User: The target is a phosphoribosyl-AMP cyclohydrolase from Francisellaceae, possibly just one domain of it. The site is made largely of loops and strands, where greasy side chains lie among polar groups and exposed backbone. How does a small binder cover the greasy parts without depriving the polar ones of hydrogen bonds?

Target: MNKQDIDKALAKWKNGLLKISKTYREGGDYKQLAHDFIKDMYAYDNSEVLFKPTLASKKMFRGDLEGAVSYFVAGNDKYPEDNGFAIGPWADLEFENAGYIVQDNIGIVMGNKHLTQTNGNKVVANYTMGFKPNANGELQIVLHHSSLPYTPV

Starting binder: GRPPTEEEFELYKNHIMFNLVYFFPDEPNANEIADRALAKMYEDTGGDIFVLSDEDIEAYAKRAHEEYHQ

Modelled complex:
Amino acid sequence: MNKQDIDKALAKWKNGLLKISKTYREGGDYKQLAHDFIKDMYAYDNSEVLFKPTLASKKMFRGDLEGAVSYFVAGNDKYPEDNGFAIGPWADLEFENAGYIVQDNIGIVMGNKHLTQTNGNKVVANYTMGFKPNANGELQIVLHHSSLPYTPV
Amino acid sequence: GRPPTEEEFELYKNHIMFNLVYFFPDEPNANEIADRALAKMYEDTGGDIFVLSDEDIEAYAKRAHEEYHQ
């Protein structure tokens, strides 16, 4: 595993988010798409996954596939706080990475996600992702923490 | 409290923007609404916006959106 493998995995995550968003806007089966994407992209079937999405404030940690899918697309009564992050009208995402750690079979990256909506609205989140290869050698997320940049106090 | 720096205002605006794009994803005027929310936060706190919690900021974002469309 090297930095290029991590960057490919980040591109896969970006493309998945944008495809779910587009599928929703076009009236397609975005819920099934999101379920399949998250099951493939996150290692929930094979290991513990440490996930704190940016806008989860009550059930902050999504330690299983059900909770992770709900954060992306909403519609699950167990997670009434969810509005569906992925069903917003996302047009672009750019990663601005601060650094990488690649050691043994674990890859870690942190930086900023620069998100752009179809109408030009922009937001930034801090993120950290950790990757491990699955049995087929494909990278899956085992760690994903994201937050708003610190607002001073 | 001290007045915020320009960079600190931008961090608060980003926080407001996250709430607006999350709760009102179809809002084309989110930038202007965020500026109005930030101005109201500044006015209400007497310039000490740092006392506001994440829940306060969410409420300001939602209120500014509602008022913009009155």

Expert: This 70-residue minibinder begins by laying its first helix across the site. Its Phe18 sits among the target's Leu55, Phe85, Val123 and Leu148, while its Tyr12, Asn14 and Tyr22 hydrogen-bond to target backbone. All structures and effects on binding here come from computer modelling, and none has been measured.

User: The first trial is D26Y, in the loop after the first helix. What happens?

Expert: Computed binding goes up sharply. The binder's Asp26 has no lasting contact with the target, whereas tyrosine lies against the target's Tyr24, Arg25, Ile87, Gly88 and Pro89 and hydrogen-bonds to the backbone of Ile87. Although the binder's His15 slips off the target's Thr151, covering a new patch with a ring and a polar tip probably more than compensates. This design becomes the parent sequence, against which trials are judged until another improves on it.

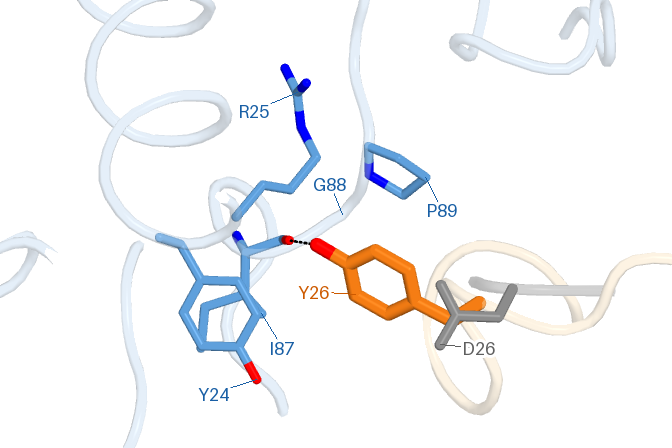
D26Y beside the target's Tyr24, Arg25, Ile87, Gly88 and Pro89, with the old side chain in gray, the new one in orange and target residues in blue. Dashes in these pictures mark polar contacts in a single prediction; the text follows the consensus of the predictions, so the two can differ.

User: What about M17Y, in the first helix?

Expert: It is expected to be a much weaker binder. The binder's Met17 rests against the target's Asn121, but with tyrosine the complex has no reliable predicted arrangement. A rigid ring may not fit where a flexible chain does, though there are no trustworthy contacts to confirm that. Met17 stays.

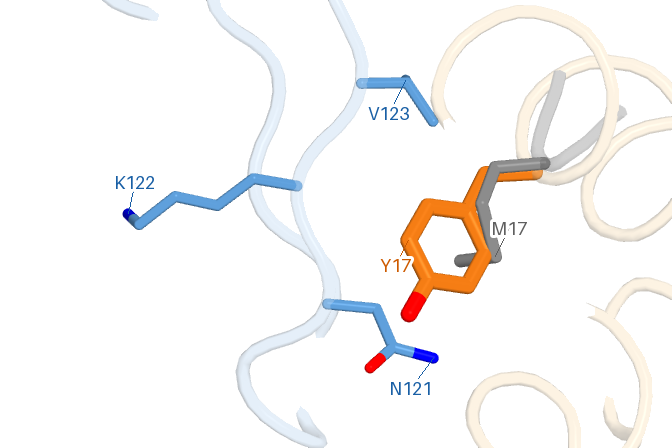
M17Y with the target's Asn121, Lys122 and Val123.

User: And D44E, in the second helix?

Expert: Computed binding is essentially unchanged. Neither acid makes sustained contact with the target, and the swap preserves the charge. Elsewhere, the binder's His15 and Phe23 reach the target's Thr151 and Asn83, respectively, while the backbone of the binder's Tyr22 loses a hydrogen bond to Asn83. The parent sequence keeps Asp44.

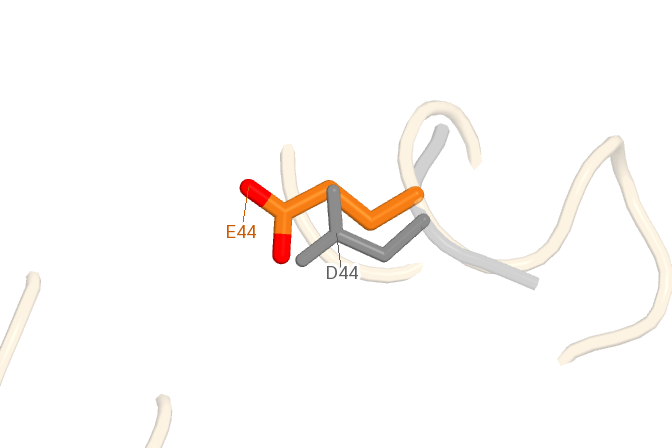
D44E, with no target residue near enough to draw.

User: How does F18L, in the first helix, fare?

Expert: It is a poorer predicted binder. The binder's Phe18 spans the target's Thr54, Leu55, Phe85, Leu115, Val123, Val124, Ala125 and Leu148, of which leucine reaches only Val123 and Leu148. Both side chains are hydrophobic, so the smaller one probably leaves this pocket underfilled. The swap is dropped.

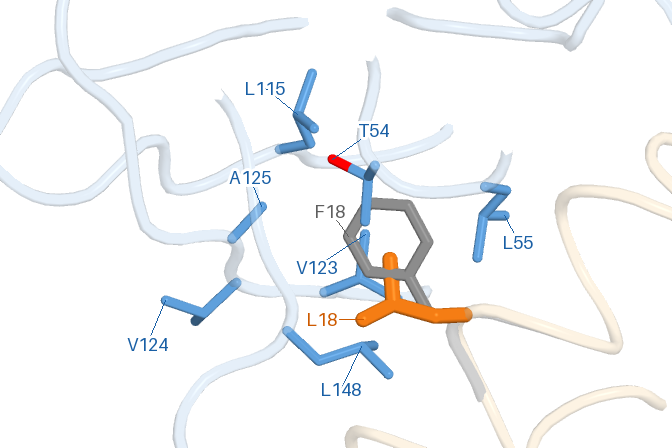
F18L among the target's Thr54, Leu55, Leu115, Val123, Val124, Ala125 and Leu148.

User: What does V21Q do, a turn further along?

Expert: That swap is expected to hurt badly. The binder's Val21 nestles against the target's Trp90, Gln117 and Val123, but glutamine touches only Trp90. The backbone hydrogen bond from the binder's Tyr22 to the target's Asn83 also disappears. A long polar side chain seems ill suited to a spot that a compact hydrophobic one fills, and Val21 remains.

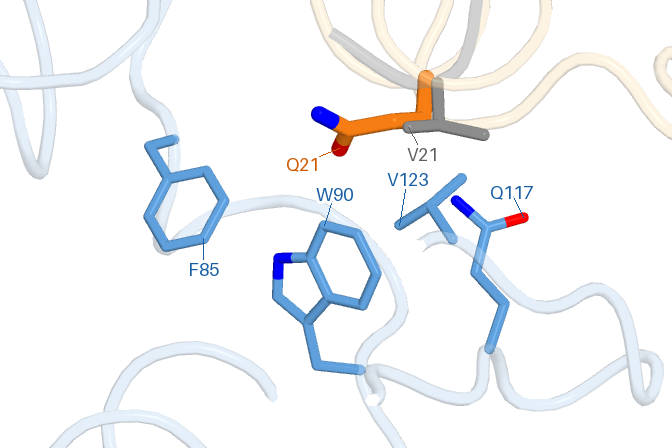
V21Q near the target's Phe85, Trp90, Gln117 and Val123.

User: Back in the loop, what comes of Y26N?

Expert: Computed binding goes down steeply. Like the original aspartate, asparagine forms no persistent contact, giving up the target's Tyr24, Arg25 and the stretch from Ile87 to Pro89. Its amide can make hydrogen bonds, but it is probably too short to reach the backbone that tyrosine does. Tyr26 is retained.

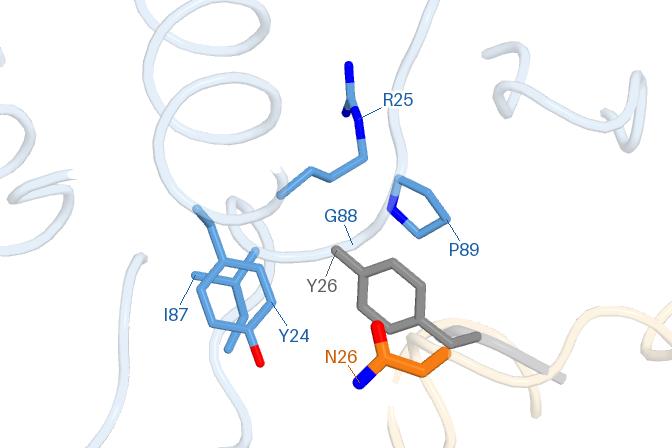
Y26N with the target's Tyr24, Arg25, Ile87, Gly88 and Pro89.

User: What is the result of F18Y?

Expert: This design is expected to be a stronger binder. The ring keeps most of its neighbours, though it loses the target's Phe85 and Leu115, and the added hydroxyl hydrogen-bonds to the target's Thr54. The binder's His15 and Phe23 also pick up the target's Thr151 and Asn83, respectively. Taken with the leucine result, this suggests a pocket that suits an aromatic ring and offers a polar partner for its tip. Tyr18 joins the parent sequence.

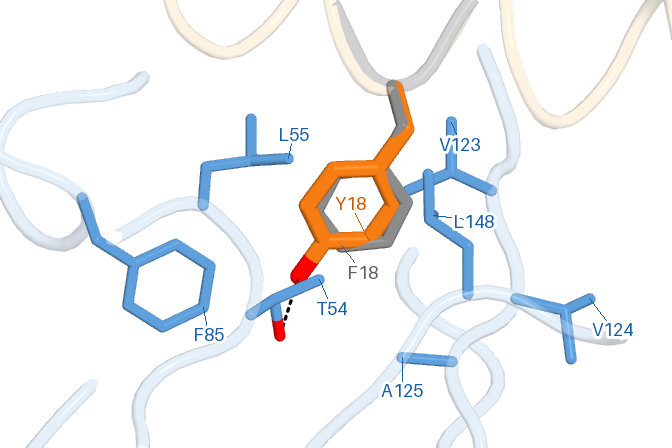
F18Y among the target's Thr54, Leu55, Phe85, Val123, Val124, Ala125 and Leu148.

User: The next trial combines M17L, V21L and Y26I. How does it compare?

Expert: It is a far poorer predicted binder. The binder's residue 17 trades the target's Asn121 for Val123, Leu21 holds only the target's Gln117, and Ile26 meets only the target's Tyr24, with no hydrogen bond to Ile87. Meanwhile, the binder's Pro25 reaches the target's Ile87, and the backbone of its Pro28 bonds to the target's Asn119. The losses at positions 21 and 26 plausibly outweigh those gains, but the blame cannot be divided among simultaneous swaps. None is kept.

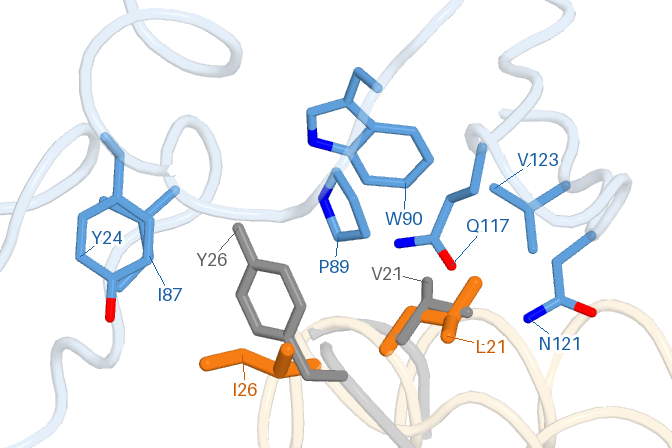
Y26I and V21L with the target's Tyr24, Ile87, Pro89, Trp90, Gln117, Asn121 and Val123.

User: And N14F in the first helix, together with E27D and F50Y in the loops?

Expert: Together they are expected to hurt severely. In the parent sequence, the binder's Asn14 hydrogen-bonds to the backbone of the target's Val124, Glu27 grazes the target's Asn119, and Phe50 leans on the target's Val153. The variant has no dependable modelled placement. Phenylalanine's side chain cannot supply asparagine's hydrogen bond, which makes N14F a suspect, but no trial tests it alone. The parent sequence stands.

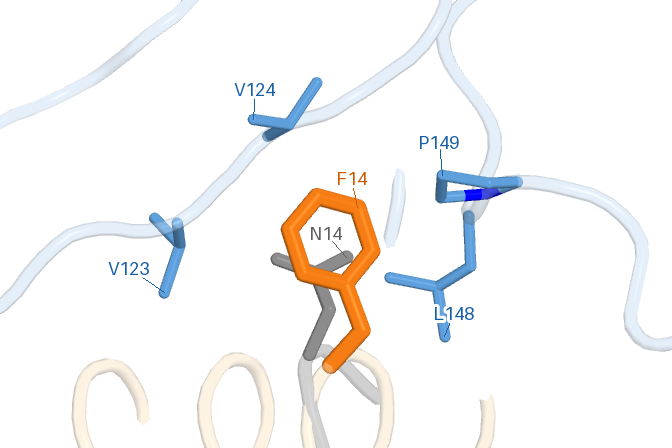
N14F near the target's Val123, Val124, Leu148 and Pro149.

User: What about P28L, in the loop after the first helix?

Expert: Predicted binding stays about level. Proline and leucine alike only brush the target's Asn119, so the larger side chain apparently finds little to bury. Pro28 stays in the binder.

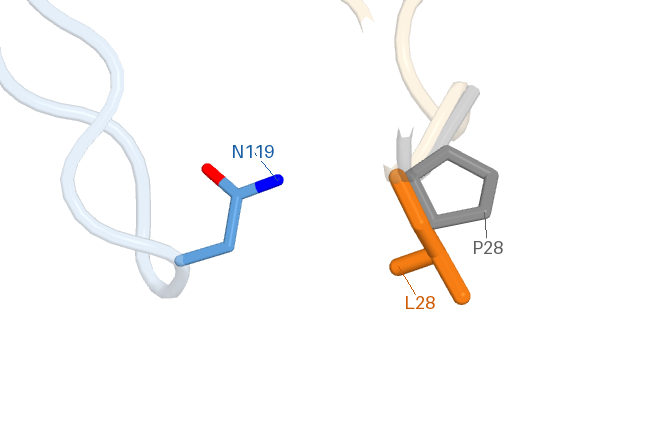
P28L beside the target's Asn119.

User: How do N19H, N31Y and D54P do together, one in each of three helices?

Expert: Computed binding goes up. The binder's Asn19 only skims the target's Leu55, while histidine settles against it. At binder position 31, a glancing contact with the target's Asn121 becomes a firm one, and tyrosine hydrogen-bonds to the backbone of the target's Lys122. Binder residue 54 has no regular target contact in either form. The new rings offer a plausible explanation, though no swap can be credited individually. All three enter the parent sequence.

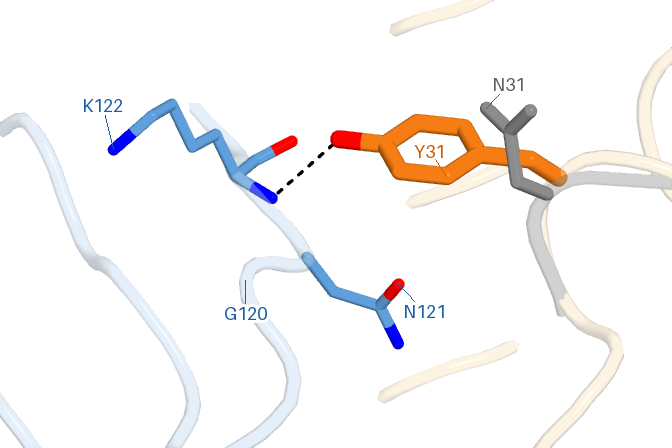
N31Y with the target's Gly120, Asn121 and Lys122.

User: What does V21F bring?

Expert: The result is expected to be a much weaker binder. Phenylalanine keeps valine's contacts with the target's Trp90, Gln117 and Val123 and even adds Asn121. However, the binder's Leu11 loses the target's Pro152, and its Tyr18 loses the target's Val124. The bulky ring may nudge the whole helix out of place, so more local contact need not mean a better fit. Val21 is kept.

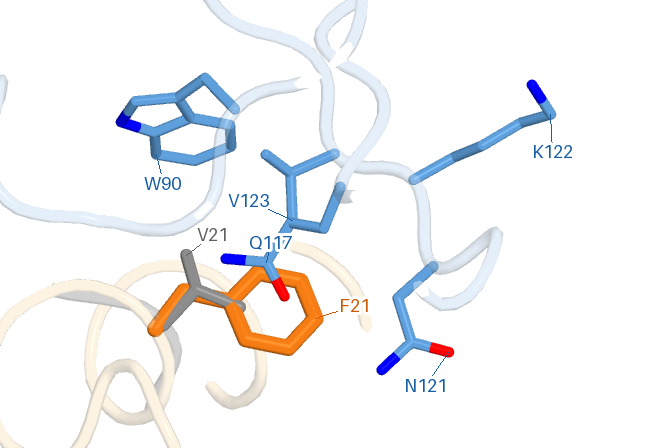
V21F against the target's Trp90, Gln117, Asn121, Lys122 and Val123.

User: And L11M, early in the first helix?

Expert: Computed binding goes down. Methionine keeps leucine's contact with the target's Pro152 and adds Thr151, while the binder's His15 gains a hydrogen bond to the backbone of the target's Pro149. These contacts do not account for the decline. The parent sequence retains Leu11.

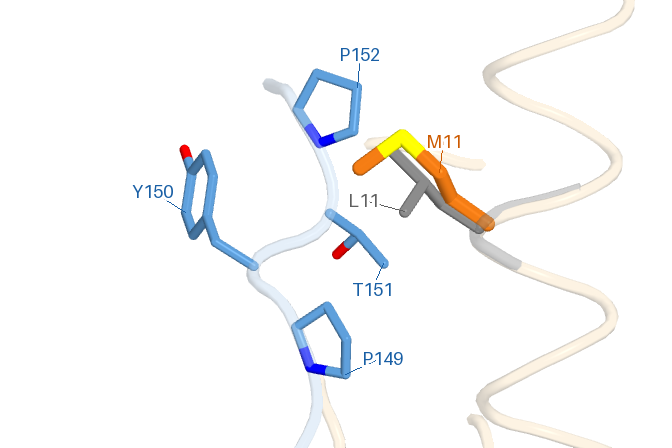
L11M beside the target's Pro149, Tyr150, Thr151 and Pro152.

User: What follows from Y12F, V21A and Y26I together?

Expert: They make a far poorer predicted binder. The binder's Phe12 still touches the target's Thr151 but lacks the hydroxyl that bonds to the backbone of Pro152. Ala21 reaches only the target's Trp90, and Ile26 has no stable contact. The binder's Tyr22 also loses its backbone bond to the target's Asn83, although His15 gains a bond to the backbone of the target's Pro149. Any of the losses could contribute, and the set is discarded.

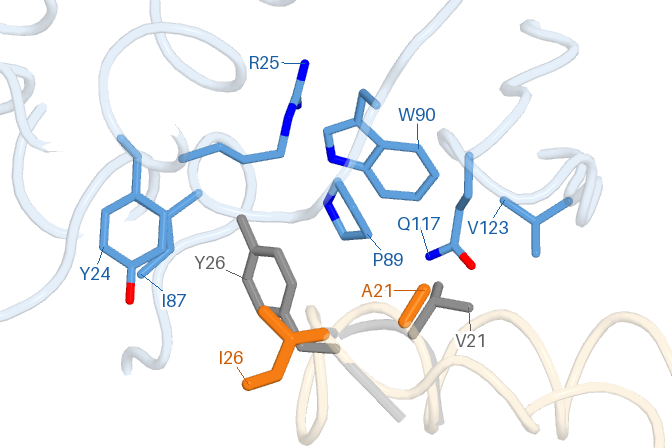
Y26I and V21A with the target's Tyr24, Arg25, Ile87, Pro89, Trp90, Gln117 and Val123.

User: What about N14Q, H15R and Y26N?

Expert: Computed binding falls a long way. In the parent sequence, the binder's Asn14 bonds to the target's Val124 backbone, His15 lies against the target's Leu148 and Thr151, and Tyr26 covers the patch around the target's Ile87. The variant cannot be placed with confidence, so its contacts are unknown. Y26N alone causes a large predicted loss, so this says little about the other swaps. None carries forward.

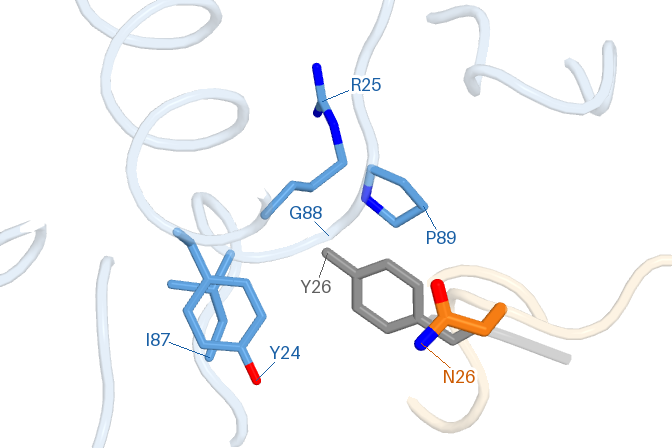
Y26N near the target's Tyr24, Arg25, Ile87, Gly88 and Pro89.

User: And Y26F?

Expert: It is expected to hurt. The ring still meets the target's Tyr24 and Pro89, but contact with Arg25, Ile87 and Gly88 disappears, along with the hydrogen bond to the Ile87 backbone. Since the decline is milder than with asparagine, the ring probably contributes on its own, with the hydroxyl holding it against the rest of the patch. Tyr26 stays.

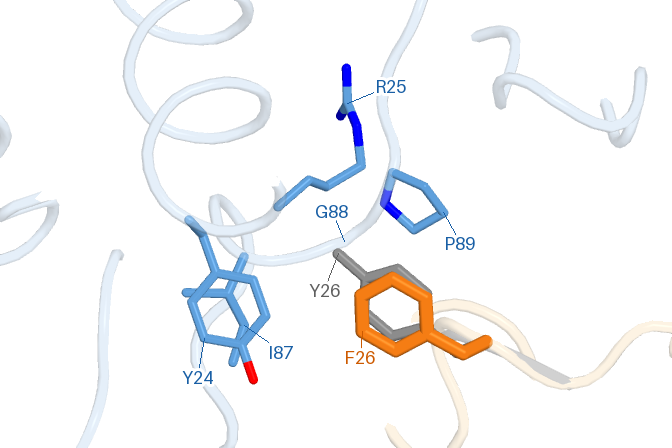
Y26F with the target's Tyr24, Arg25, Ile87, Gly88 and Pro89.

User: Which design comes out best overall?

Expert: The one carrying D26Y, F18Y, N19H, N31Y and D54P. It is expected to be a much stronger binder than the starting design, and its interface is modelled with confidence.

Final binder: GRPPTEEEFELYKNHIMYHLVYFFPYEPNAYEIADRALAKMYEDTGGDIFVLSPEDIEAYAKRAHEEYHQ

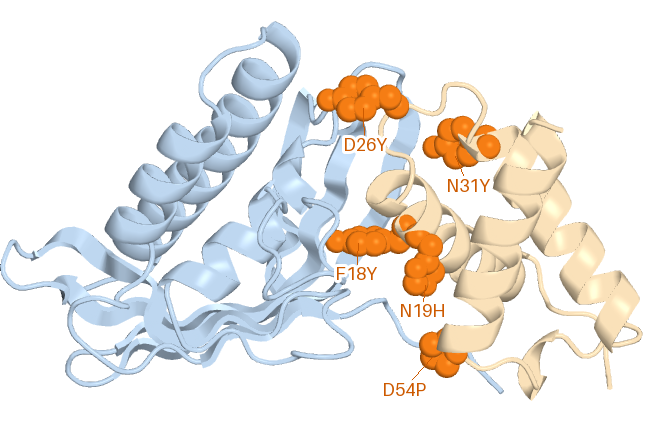
The whole final complex, with the target in pale blue, the binder in pale orange and the side chains that differ from the start as orange spheres.

User: So what does this target want from a binder?

Expert: The predictions favor aromatic rings whose polar tips find partners. Tyrosine at binder position 18 fills the pocket around the target's Leu55, Val123 and Leu148 and bonds to Thr54. Tyrosine at 26 covers the target's Tyr24 and Pro89 and bonds to the Ile87 backbone. Position 21 does best with a compact valine against the target's Trp90, Gln117 and Val123.

The best design also keeps Leu11, Met17 and the backbone-bonding Tyr12, Asn14 and Tyr22, though those last three are never varied alone. His19 and Tyr31 are supported only as a group with Pro54.

The predictions disfavor leucine at binder position 18, glutamine or phenylalanine at 21, tyrosine at 17, methionine at 11, and either a short side chain or a missing hydroxyl at 26. The swaps tried at 28 and 44, at or beyond the edge of the interface, make little computed difference.